Reading an antibody interface with lysin

The target is a protein called lysin, and the binder is an antibody Fv, made of a heavy and a light variable domain.

Target sequence: MKKLILGLCLMFTAHLSYAVDCPELSISQKVNMLKAYQYGENNMGKGWGITLAAIALQESELGLKVENKKTHDYGIFQNHLKTVVKRNKISPNVAKKKLLKDFDYAAKETHKELEFWTKVHGQPKSKKTLQKVLASYNAGYSYKIPKAKKYSQDVYNNMKVIAQCEFATNISKVNHEKIKKV

Starting design: VH: QVQLQQSGPRLVRPSQTLSLTCAISGDSISNENASWSWIRQSPSRGLEWLGRTYFLIRWRNDYAVSVKSRITVNPDTSRNQFTLQLNSVTPEDTALYYCARSYKGDDTDQVGIDYWGQGTLVTVSS VL: QSALTQPASVSGSPGQSITISCTGTSSDVRFGGYVSWYQQHPDKAPKVLLYEVSKRASGVSSRFSGSKSGNTASLTISGLQAEDQADYHCSSLDREDFMVFGGGTKLTVL

The predicted pose of the binder on its target:
């Protein structure tokens, strides 16, 4: 049974509980979380960093599962290949390679998709609006179906875990200290 | 029934800080589908949204560009209230100040302001 | 001037219908279902009449209706009554979901 979530988080005191019980991430997963966080904060606006990291965790386990050949979704954010091909007017092989190998390319495609859904549902300034945007990222206009609602709840729970465990904050503090030493 | 009760001084001298409090009953300030705003009204400017606080994973603030450098809106979860601080006031800040709730429910895609405080006339004068 | 334009005043006689317009630009104001209308009597806080363009708030008479076309929303009051004499404010959201208000319309019932 995967121990990525909630049960361990609920067992701790405020002082040190969540950081100790937080899901264990590999170095590569932590790097990918930081990249998603930084892309979101720098390009999408305050608060989008946690959301983008939570999507990456849900879609690919932060880079562990980057190919879904049945649905043709690829990369850390599981971008839909046909959508990317049509949007950018490039071949499927070029698009797939970029989605698998170029983090900024994959993040930009996810950003465009999320931007479209914020225009449809509104800026996510409430849980309800945020969950509609997330559900639409999974299922488009079919955001009300049970699968899409479950997806949006799962991503929302990932956002709570990321915020409570301070994954992005801890990584950012380490990077700042290393930069200052240079 | 949600009620918003305002309190705070009605006279503030220029260069001082305007401070108002809004106490909430019938809802929680931590309601993830609500936001808590300050709005002011003057004859020359009409209704003017100043800023808000809301809880979505973390506490967040949005401030109108016109006051962004001088405004702070803080939640107080222990007292179920929120405050306005507007620094370095001038006579131009003389207005009737309202606190307000915006709410997005299950059957509503977006609601503007559904509850208003009673209003506090703040005069900025020597 | 506000980002939403309303006429400064309108008037009508009891029993008539009147319409108050609220116009904004598509680049600065979102009309995709975010227009609200508020009634404000003298010395009172505003009260919501309509939200989401045309939905009436609880307890609001069916004499109040709303619509939109392009960048213009409209509040219509049918069967005008003396107690309808008030200021009327429209609002919407900008691209960042910040609230914007119209300049207000004073309705006089003759």
């Amino acid at each position: 049974m995967k121990k990525l979530i909630l049960g361990l988080c609920l067992m701790f005191t405020a002082h040190l509980s969540y950081a100790v019980d937080c899901p264990e991430l590999s170095i590569s997963q932590k790097v990918n979380m930081l990249k998603a966080y930084q892309y979101g904060e720098n390009n999408m606006g305050k608060g989008w960093g946690i959301t983008l990291a939570a999507i990456a965790l849900q879609e690919s386990e932060l880079g562990l599962k980057v190919e879904n050949k049945k649905t043709h979704d690829y990369g850390i954010f599981q971008n839909h290949l046909k959508t990317v091909v049509k949007r950018n007017k490039i071949s499927p092989n070029v698009a797939k390679k970029k989605l698998l190998k170029d983090f900024d390319y994959a993040a930009k495609e996810t950003h465009k998709e999320l931007e479209f859904w914020t225009k449809v549902h509104g800026q996510p300034k409430s849980k309800k609006t945020l969950q509609k945007v997330l559900a639409s990222y999974n299922a488009g206009y079919s955001y009300k179906i049970p699968k899409a609602k479950k997806y949006s709840q799962d991503v929302y729970n990932n956002m709570k875990v990321i915020a409570q465990c301070e994954f992005a904050t801890n990584i950012s503090k380490v990077n700042h200290e290393k930069i200052k030493k240079v | 029934q949600v009620q918003l009760q305002q309190s705070g001084p009605r006279l503030v001298r220029p260069s001082q800080t305007l401070s108002l409090t809004c106490a909430i009953s019938g809802d929680s300030i931590s309601n993830e589908n609500a936001s808590w705003s300050w709005i002011r009204q003057s004859p020359s400017r009409g209704l003017e949204w100043l800023g808000r606080t809301y809880f979505l994973i973390r506490w967040r603030n949005d401030y109108a560009v016109s006051v962004k450098s001088r405004i702070t809106v803080n939640p107080d979860t222990s007292r179920n209230q929120f405050t306005l601080q507007l620094n370095s006031v001038t006579p131009e800040d003389t207005a009737l100040y309202y606190c307000a709730r915006s709410y997005k429910g299950d059957d509503t895609d977006q609601v503007g302001i559904d509850y208003w405080g009673q209003g506090t006339l703040v005069t900025v004068s020597s | 001037q506000s980002a939403l334009t309303q006429p400064a005043s309108v008037s009508g006689s009891p029993g008539q219908s009147i319409t108050i317009s609220c116009t904004g630009t598509s680049s600065d104001v979102r009309f995709g279902g975010y227009v609200s209308w508020y009634q404000q009597h003298p010395d009172k806080a505003p009260k919501v009449l309509l939200y989401e363009v045309s939905k009436r708030a609880s307890g609001v008479s069916s004499r109040f209706s709303g619509s939109k076309s392009g960048n213009t929303a409209s509040l219509t009051i049918s069967g005008l009554q003396a107690e309808d004499q008030a200021d009327y404010h429209c609002s919407s959201l900008d691209r960042e979901d910040f609230m914007v208000f119209g300049g207000g319309t004073k309705l006089t019932v003759l």

Residues are numbered sequentially along each chain, without an antibody numbering scheme. The site on the target centres on a loop running from Gly122 to Ser126 and the helices on either side. Lys125, Lys127, Lys128 and Lys132 make this stretch positively charged, while Tyr156, Met159 and Lys160 form a helical surface nearby. Nothing here is measured in an experiment; structures and effects on binding are all computational predictions.

Each variant is made from, and compared with, the best design so far, called the parent. The starting design is the first parent.

Does the variant with heavy p.Glu32Lys, p.Ile57Trp, p.Lys104Trp and p.Asp109Tyr weaken or strengthen association with the target?

Result: It is predicted to weaken it greatly. In the parent, heavy Glu32 and Asp109 form salt bridges with target Lys127 and Lys132, heavy Ile57 rests against the target's Tyr156 helix, and heavy Lys104 hydrogen bonds to target Thr129. The variant has no reliable placement, so its contacts are unknown. Removing acids beside lysines plausibly hurts, but the tryptophans may contribute too.

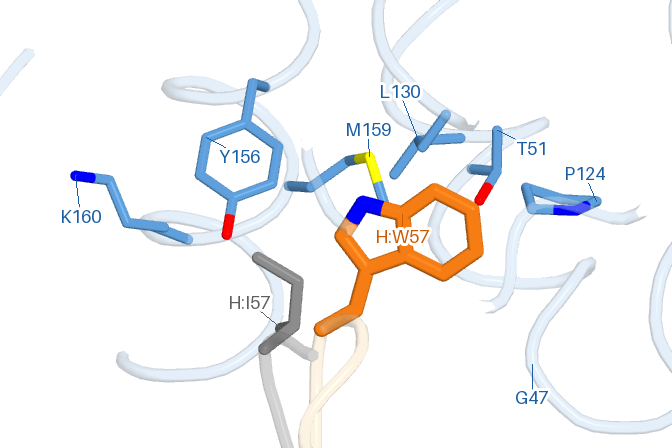
Heavy p.Ile57Trp overlaid on the parent's pose, with the old side chain gray, the new one orange and target residues, including Tyr156, Met159 and Lys160, blue. Only one of the repeated predictions is pictured each time, with dashes for its possible hydrogen bonds; the text follows the consensus of the predictions, so the two can differ.

How would heavy p.Glu32Asp and p.Phe55Leu, with light p.Gly33Arg and p.Met99Val, change the interaction?

Result: They would be expected to weaken it severely. Among these positions, only heavy Glu32 has steady contacts in the parent, pairing with target Lys127 and hydrogen bonding to target Tyr156. Aspartate keeps the charge but is one carbon shorter and may not reach. The variant's binding geometry is too uncertain to confirm that.

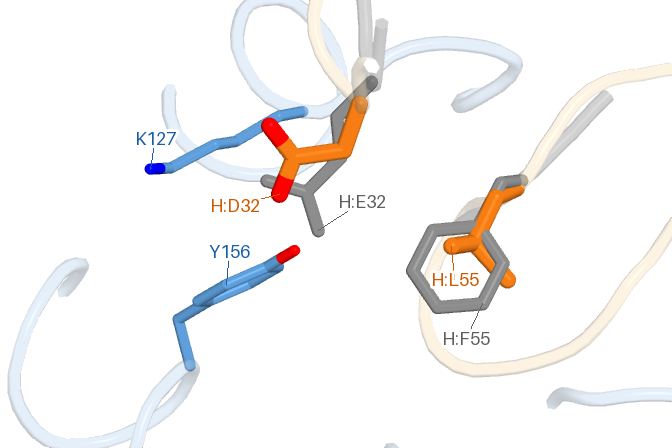
Heavy p.Glu32Asp and p.Phe55Leu beside target Lys127 and Tyr156.

Does heavy p.Ile57Leu with heavy p.Gly105Tyr improve binding, or is it a liability?

Result: It is a large predicted liability. Heavy Ile57 lies against target Tyr156, Met159 and Lys160, while heavy Gly105 only grazes target Lys128. No dependable complex emerges for the variant. Leucine's different branching may fit poorly, or tyrosine may crowd a loop that relies on glycine's small size and flexibility.

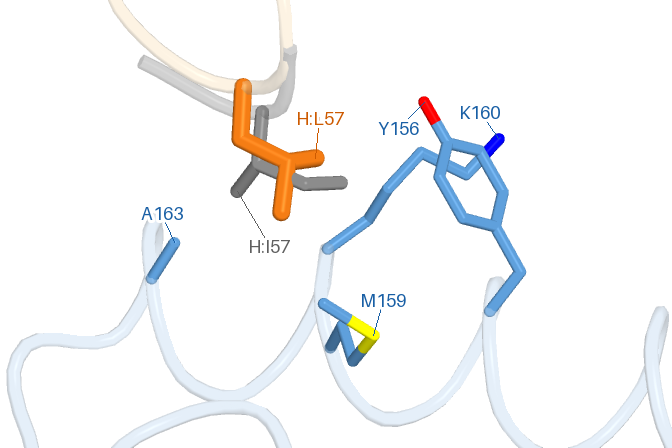
Heavy p.Ile57Leu with target Tyr156, Met159, Lys160 and Ala163.

Would you rate heavy p.Leu56Tyr plus heavy p.Thr108Asp as positive, negative or null for affinity?

Result: Strongly negative, by prediction. Heavy Leu56 nestles among target Lys125, Ser126, Lys127, Leu130 and Tyr156, whereas heavy Thr108 makes no lasting contact. The variant cannot be placed with confidence, but a reasonable inference is that tyrosine is too bulky for the leucine's seat.

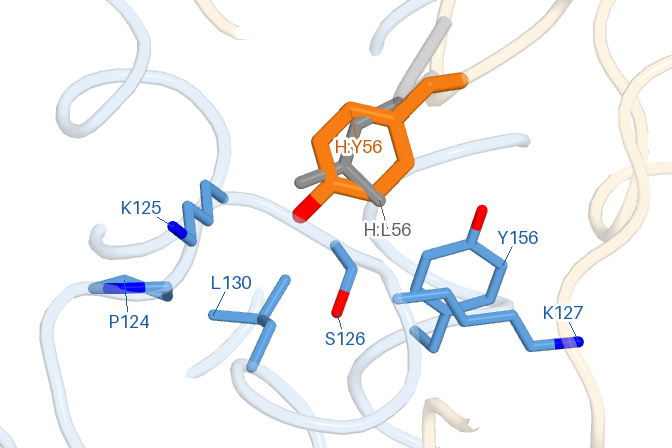
Heavy p.Leu56Tyr among target Lys125, Ser126, Lys127, Leu130 and Tyr156.

Can you tell me whether heavy p.Ile57Phe with light p.Asp97Tyr loses or gains affinity relative to the parent?

Result: It loses a great deal of predicted affinity. Aromatic rings replace both the heavy isoleucine on the target's Tyr156 helix and the light aspartate that leans on target Gln123 and hydrogen bonds to its backbone. Either ring could spoil a close fit, and where they would sit remains unresolved.

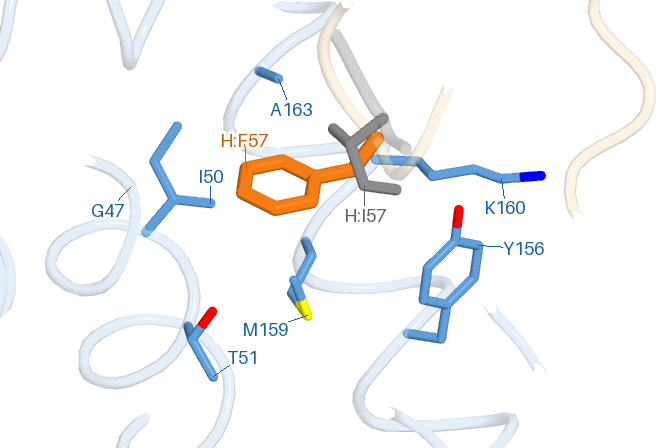
Heavy p.Ile57Phe near target Ile50, Tyr156, Met159 and Lys160.

Do heavy p.Tyr54Gln and light p.Arg30Leu leave affinity intact?

Result: No, computed affinity drops sharply. Heavy Tyr54 lies against target Lys125, and light Arg30 skims target Thr118, Lys119, Gly122 and Gln123. A ring offers a flat surface to lysine's hydrocarbon stem, which glutamine may fail to replace, although there is no trustworthy arrangement of the variant to inspect.

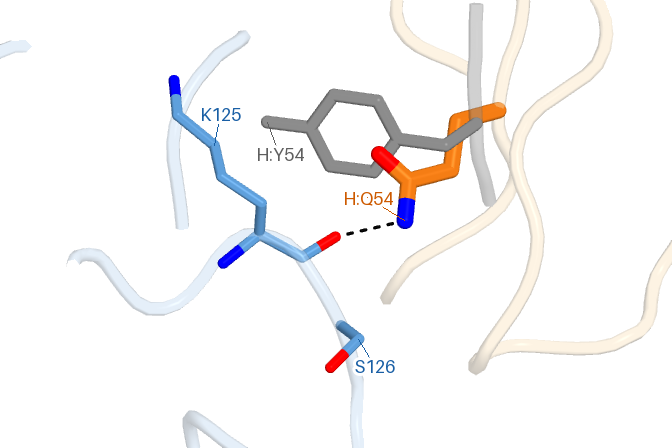
Heavy p.Tyr54Gln beside target Lys125 and Ser126.

Does the variant with heavy p.Tyr54Trp and light p.Asp97His weaken or strengthen the association?

Result: It greatly weakens the modelled association. The parent's contacts with target Lys125 and Gln123 are both at stake, and the variant finds no convincing position. Keeping a ring at heavy position 54 is not enough in this pairing. Tryptophan may be too large, or losing the light chain acid may dominate.

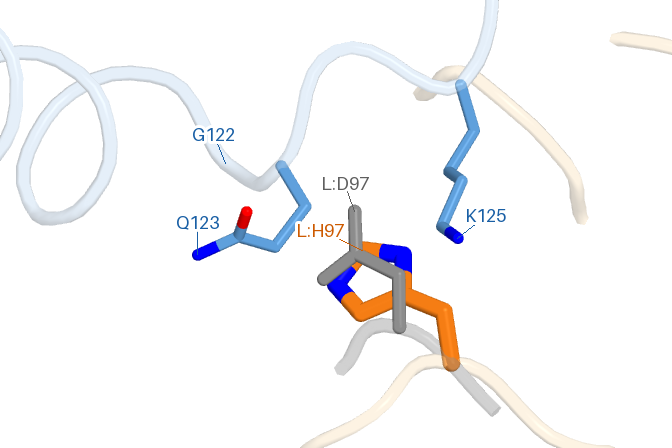
Light p.Asp97His with target Gly122, Gln123 and Lys125.

How would heavy p.Asn33Asp and p.Tyr54Asp, with light p.Glu96Tyr and p.Asp97Thr, change the interaction?

Result: The prediction is a much weaker interaction. In the parent, heavy Asn33 hydrogen bonds to the backbone of target Lys127 and Lys128, and light Glu96 brushes target Gln123 and Lys125. The variant, whose own contacts are uncertain, also gives up heavy Tyr54 and light Asp97. Adding acids near lysines apparently cannot make up for the other changes.

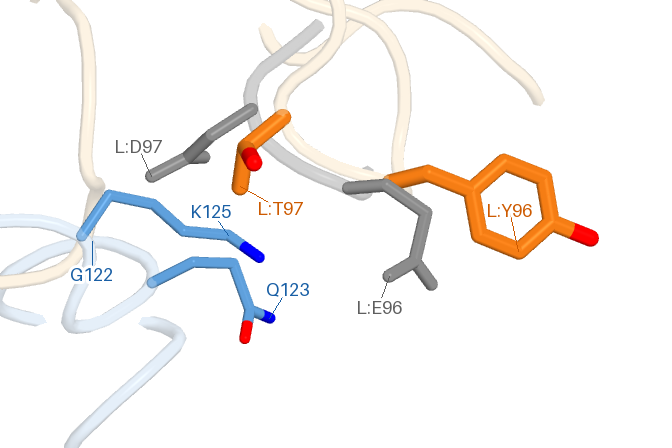
Light p.Asp97Thr and p.Glu96Tyr overlaid on the parent's pose, near target Gly122, Gln123 and Lys125.

Do heavy p.Gly105His and p.Asp106Thr improve binding, or are they a liability?

Result: They are a serious liability for predicted binding. Both positions face target Lys128, which heavy Gly105 scarcely reaches and heavy Asp106 holds in a salt bridge. Threonine cannot supply that charge, and histidine may strain the loop. Without a credible model of the complex, both explanations stay open.

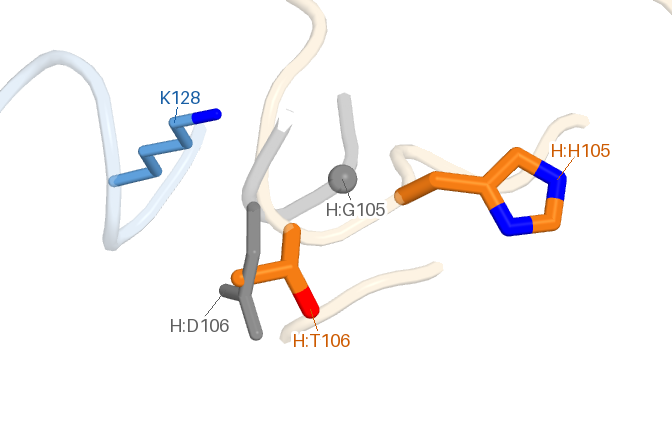
Heavy p.Asp106Thr and p.Gly105His beside target Lys128.

Would you rate heavy p.Asn33Asp plus light p.Gly33Arg as positive, negative or null for affinity?

Result: Positive, according to the prediction, and this variant becomes the parent. Heavy Asp33 keeps the asparagine's hydrogen bonds to the backbone of target Lys127 and Lys128, and adds packing and a salt bridge with Lys128. Light Arg33 reaches the backbone of target Val120, where glycine has no steady contact. Elsewhere, heavy Asp106 settles against target Lys128, while light Tyr34 and Arg95 lose hydrogen bonds to target Gly122 and Gln123.

An acid shaped like asparagine seems well suited here, but the credit cannot be divided. Both mutations also appear in earlier, much poorer variants, so a bad combination does not condemn each member.

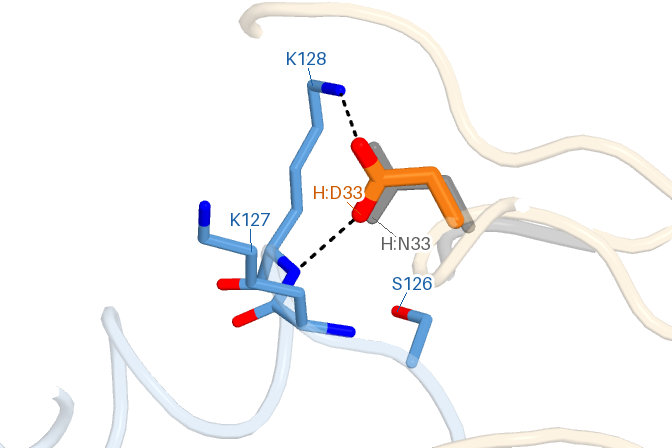
Heavy p.Asn33Asp with target Ser126, Lys127 and Lys128.

Can you say whether heavy p.Glu32Leu with heavy p.Leu56Tyr loses or gains affinity relative to this parent?

Result: It loses heavily in computed affinity. Leucine cannot reproduce the glutamate's salt bridge to target Lys127 or its hydrogen bond to target Tyr156. Tyrosine again replaces the heavy leucine seated against target Leu130 and its neighbours. No clear binding mode results, and either mutation could be responsible.

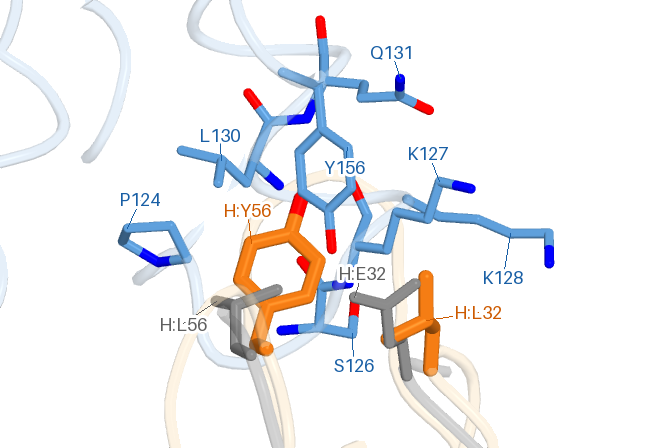
Heavy p.Leu56Tyr and p.Glu32Leu overlaid on the parent's pose, near target Lys127, Leu130 and Tyr156.

Do heavy p.Gly112Val and light p.Met99Val leave affinity unchanged?

Result: No, predicted affinity actually increases, and both mutations pass into the new parent. Neither position steadily touches the target, before or after. Heavy Lys104 trades its hydrogen bond to target Thr129 for a backbone hydrogen bond with target Lys128. That target lysine loses its salt bridge to heavy Asp33 and its packing with heavy Asp106. These contacts do not explain the gain; an indirect effect on loop shape is possible.

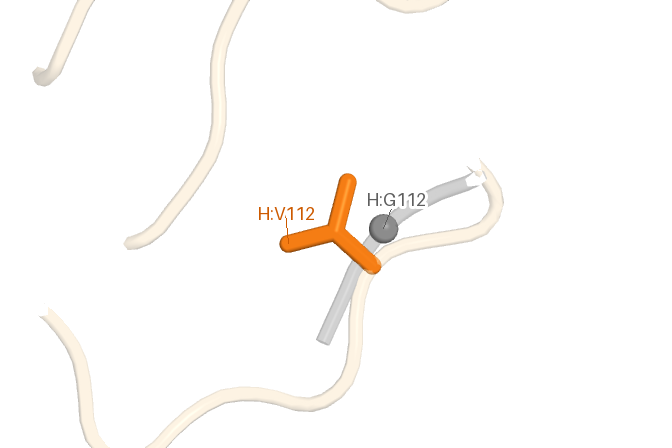
Heavy p.Gly112Val, with no target residue close enough to be drawn.

Does the variant with light p.Glu96Thr and p.Asp97Asn weaken or strengthen the association?

Result: It is expected to weaken it greatly. Light Glu96 only brushes target Gln123 and Lys125, while light Asp97 hydrogen bonds to the Gln123 backbone. Asparagine preserves aspartate's size and can still hydrogen bond, yet the variant has no settled placement. This suggests that negative charge on this loop matters, though the two acids are removed together.

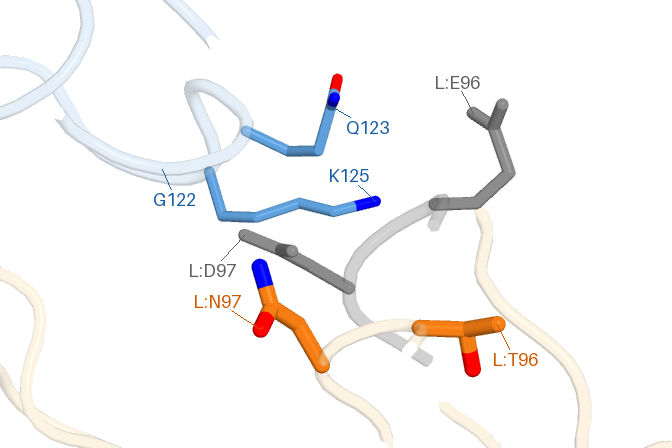
Light p.Asp97Asn and p.Glu96Thr beside target Gly122, Gln123 and Lys125.

How would heavy p.Glu32His, p.Ile57Trp and p.Asp109Ile, with light p.Arg95Ser, change the interaction?

Result: They would severely weaken the modelled interaction. The acids paired with target Lys127 and Lys132 disappear, and a large ring replaces the isoleucine against target Tyr156, Met159 and Lys160. Light Arg95 has only a glancing contact with target Gln123, so the heavy mutations are likelier causes, although the new contacts cannot be read.

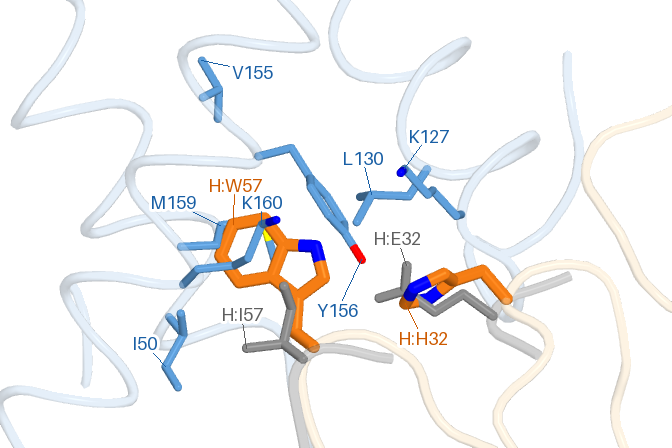
Heavy p.Ile57Trp and p.Glu32His overlaid on the parent's pose, near target Lys127, Tyr156, Met159 and Lys160.

Does heavy p.Leu56Gln with light p.Asp97Ile improve binding, or is it a liability?

Result: The pair is a major predicted liability. A polar amide replaces the leucine resting against target Ser126, Lys127, Leu130 and Tyr156, and a hydrocarbon replaces the acid bonded to target Gln123. Each plausibly mismatches its surroundings, though how this variant would sit is unclear.

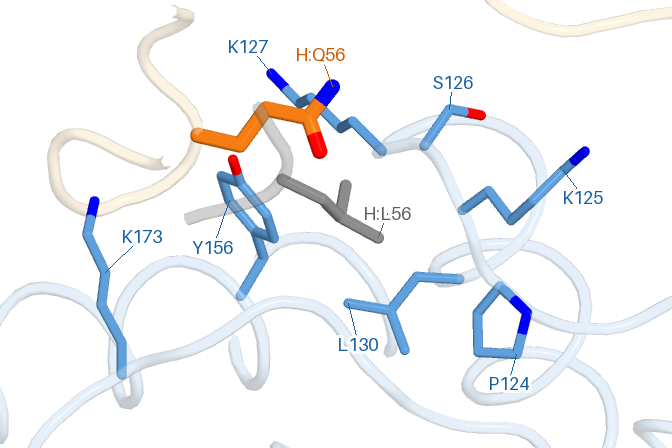
Heavy p.Leu56Gln among target Ser126, Lys127, Leu130 and Tyr156.

Would you rate heavy p.Gly105Ile plus light p.Asp97Glu as positive, negative or null for affinity?

Result: Negative, by prediction, though less so than the earlier losses, and the parent stays. Light Glu97 keeps the aspartate's contacts with target Gln123 and also lies against target Lys125. Heavy Ile105, like glycine, just grazes target Lys128. Heavy Lys104 regains a hydrogen bond to target Thr129 but loses packing there, and heavy Thr108 gains a backbone hydrogen bond with target Lys132. The contacts do not account for the decline, a reminder that added contacts need not mean a better design.

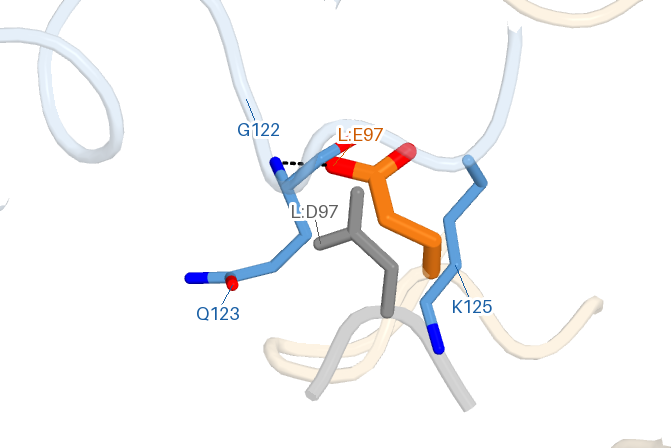
Light p.Asp97Glu with target Gly122, Gln123 and Lys125.

Can you tell me whether heavy p.Lys104His and p.Val111Pro, with light p.Val29Ser and p.Tyr34Phe, lose or gain affinity relative to the parent?

Result: The variant gains predicted affinity, and all its mutations are kept. Heavy Lys104 lies against target Lys128 and Thr129 but puts a positive charge near target Lys132. Histidine keeps that packing and the backbone hydrogen bond with Lys128, adds hydrogen bonds to target Ser126 and Thr129, and rests against Ser126. Being mostly neutral, it probably also eases repulsion.

Heavy Pro111 lightly meets target Ser126, where valine has no steady contact. Light position 29 stays out of contact, and light Phe34 gives up tyrosine's faint touch on target His121. Elsewhere, heavy Asp33 recovers its salt bridge with target Lys128, and heavy Arg52 and light Asp97 gain packing with target Lys125 and Gly122, respectively. Histidine offers the clearest explanation, but no variant isolates it.

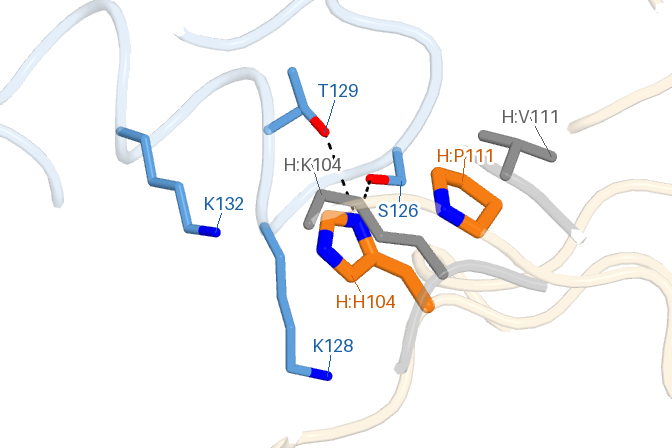
Heavy p.Lys104His and p.Val111Pro with target Ser126, Lys128, Thr129 and Lys132.

This variant is the best overall, ranking far above the start, with a confidently predicted interface. It carries heavy p.Asn33Asp, p.Lys104His, p.Val111Pro and p.Gly112Val, and light p.Val29Ser, p.Gly33Arg, p.Tyr34Phe and p.Met99Val.

Final design: VH: QVQLQQSGPRLVRPSQTLSLTCAISGDSISNEDASWSWIRQSPSRGLEWLGRTYFLIRWRNDYAVSVKSRITVNPDTSRNQFTLQLNSVTPEDTALYYCARSYHGDDTDQPVIDYWGQGTLVTVSS VL: QSALTQPASVSGSPGQSITISCTGTSSDSRFGRFVSWYQQHPDKAPKVLLYEVSKRASGVSSRFSGSKSGNTASLTISGLQAEDQADYHCSSLDREDFVVFGGGTKLTVL

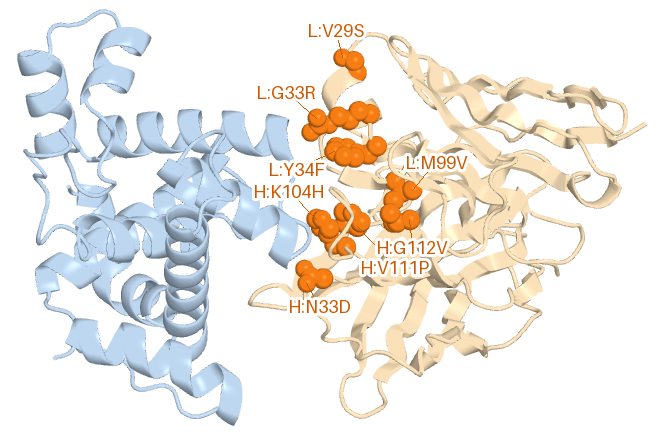
The whole final complex, with the target pale blue, the binder pale orange and side chains that differ from the start as orange spheres.

What, then, does this target want from a binder? Every variant combines mutations, so preferences at single positions are inferences. The predictions favor acids facing the target's lysines: heavy Glu32 for Lys127, heavy Asp33 and Asp106 for Lys128, heavy Asp62 for Lys125 and heavy Asp109 for Lys132. They favor compact hydrophobic side chains, with heavy Leu56 against target Leu130 and heavy Ile57 against target Tyr156 and Met159, alongside the ring of heavy Tyr54 on target Lys125. Hydrogen bonds complete the interface, from heavy His104 to target Ser126 and Thr129, and from light Arg33 and Asp97 to the target backbone at Val120 and Gln123.

The predictions disfavor combinations that remove the interface acids or change their length, put aromatic rings at heavy position 56 or 57, make heavy position 56 polar, or replace heavy Tyr54 or Gly105. The favored designs keep these anchors and vary the positions around them.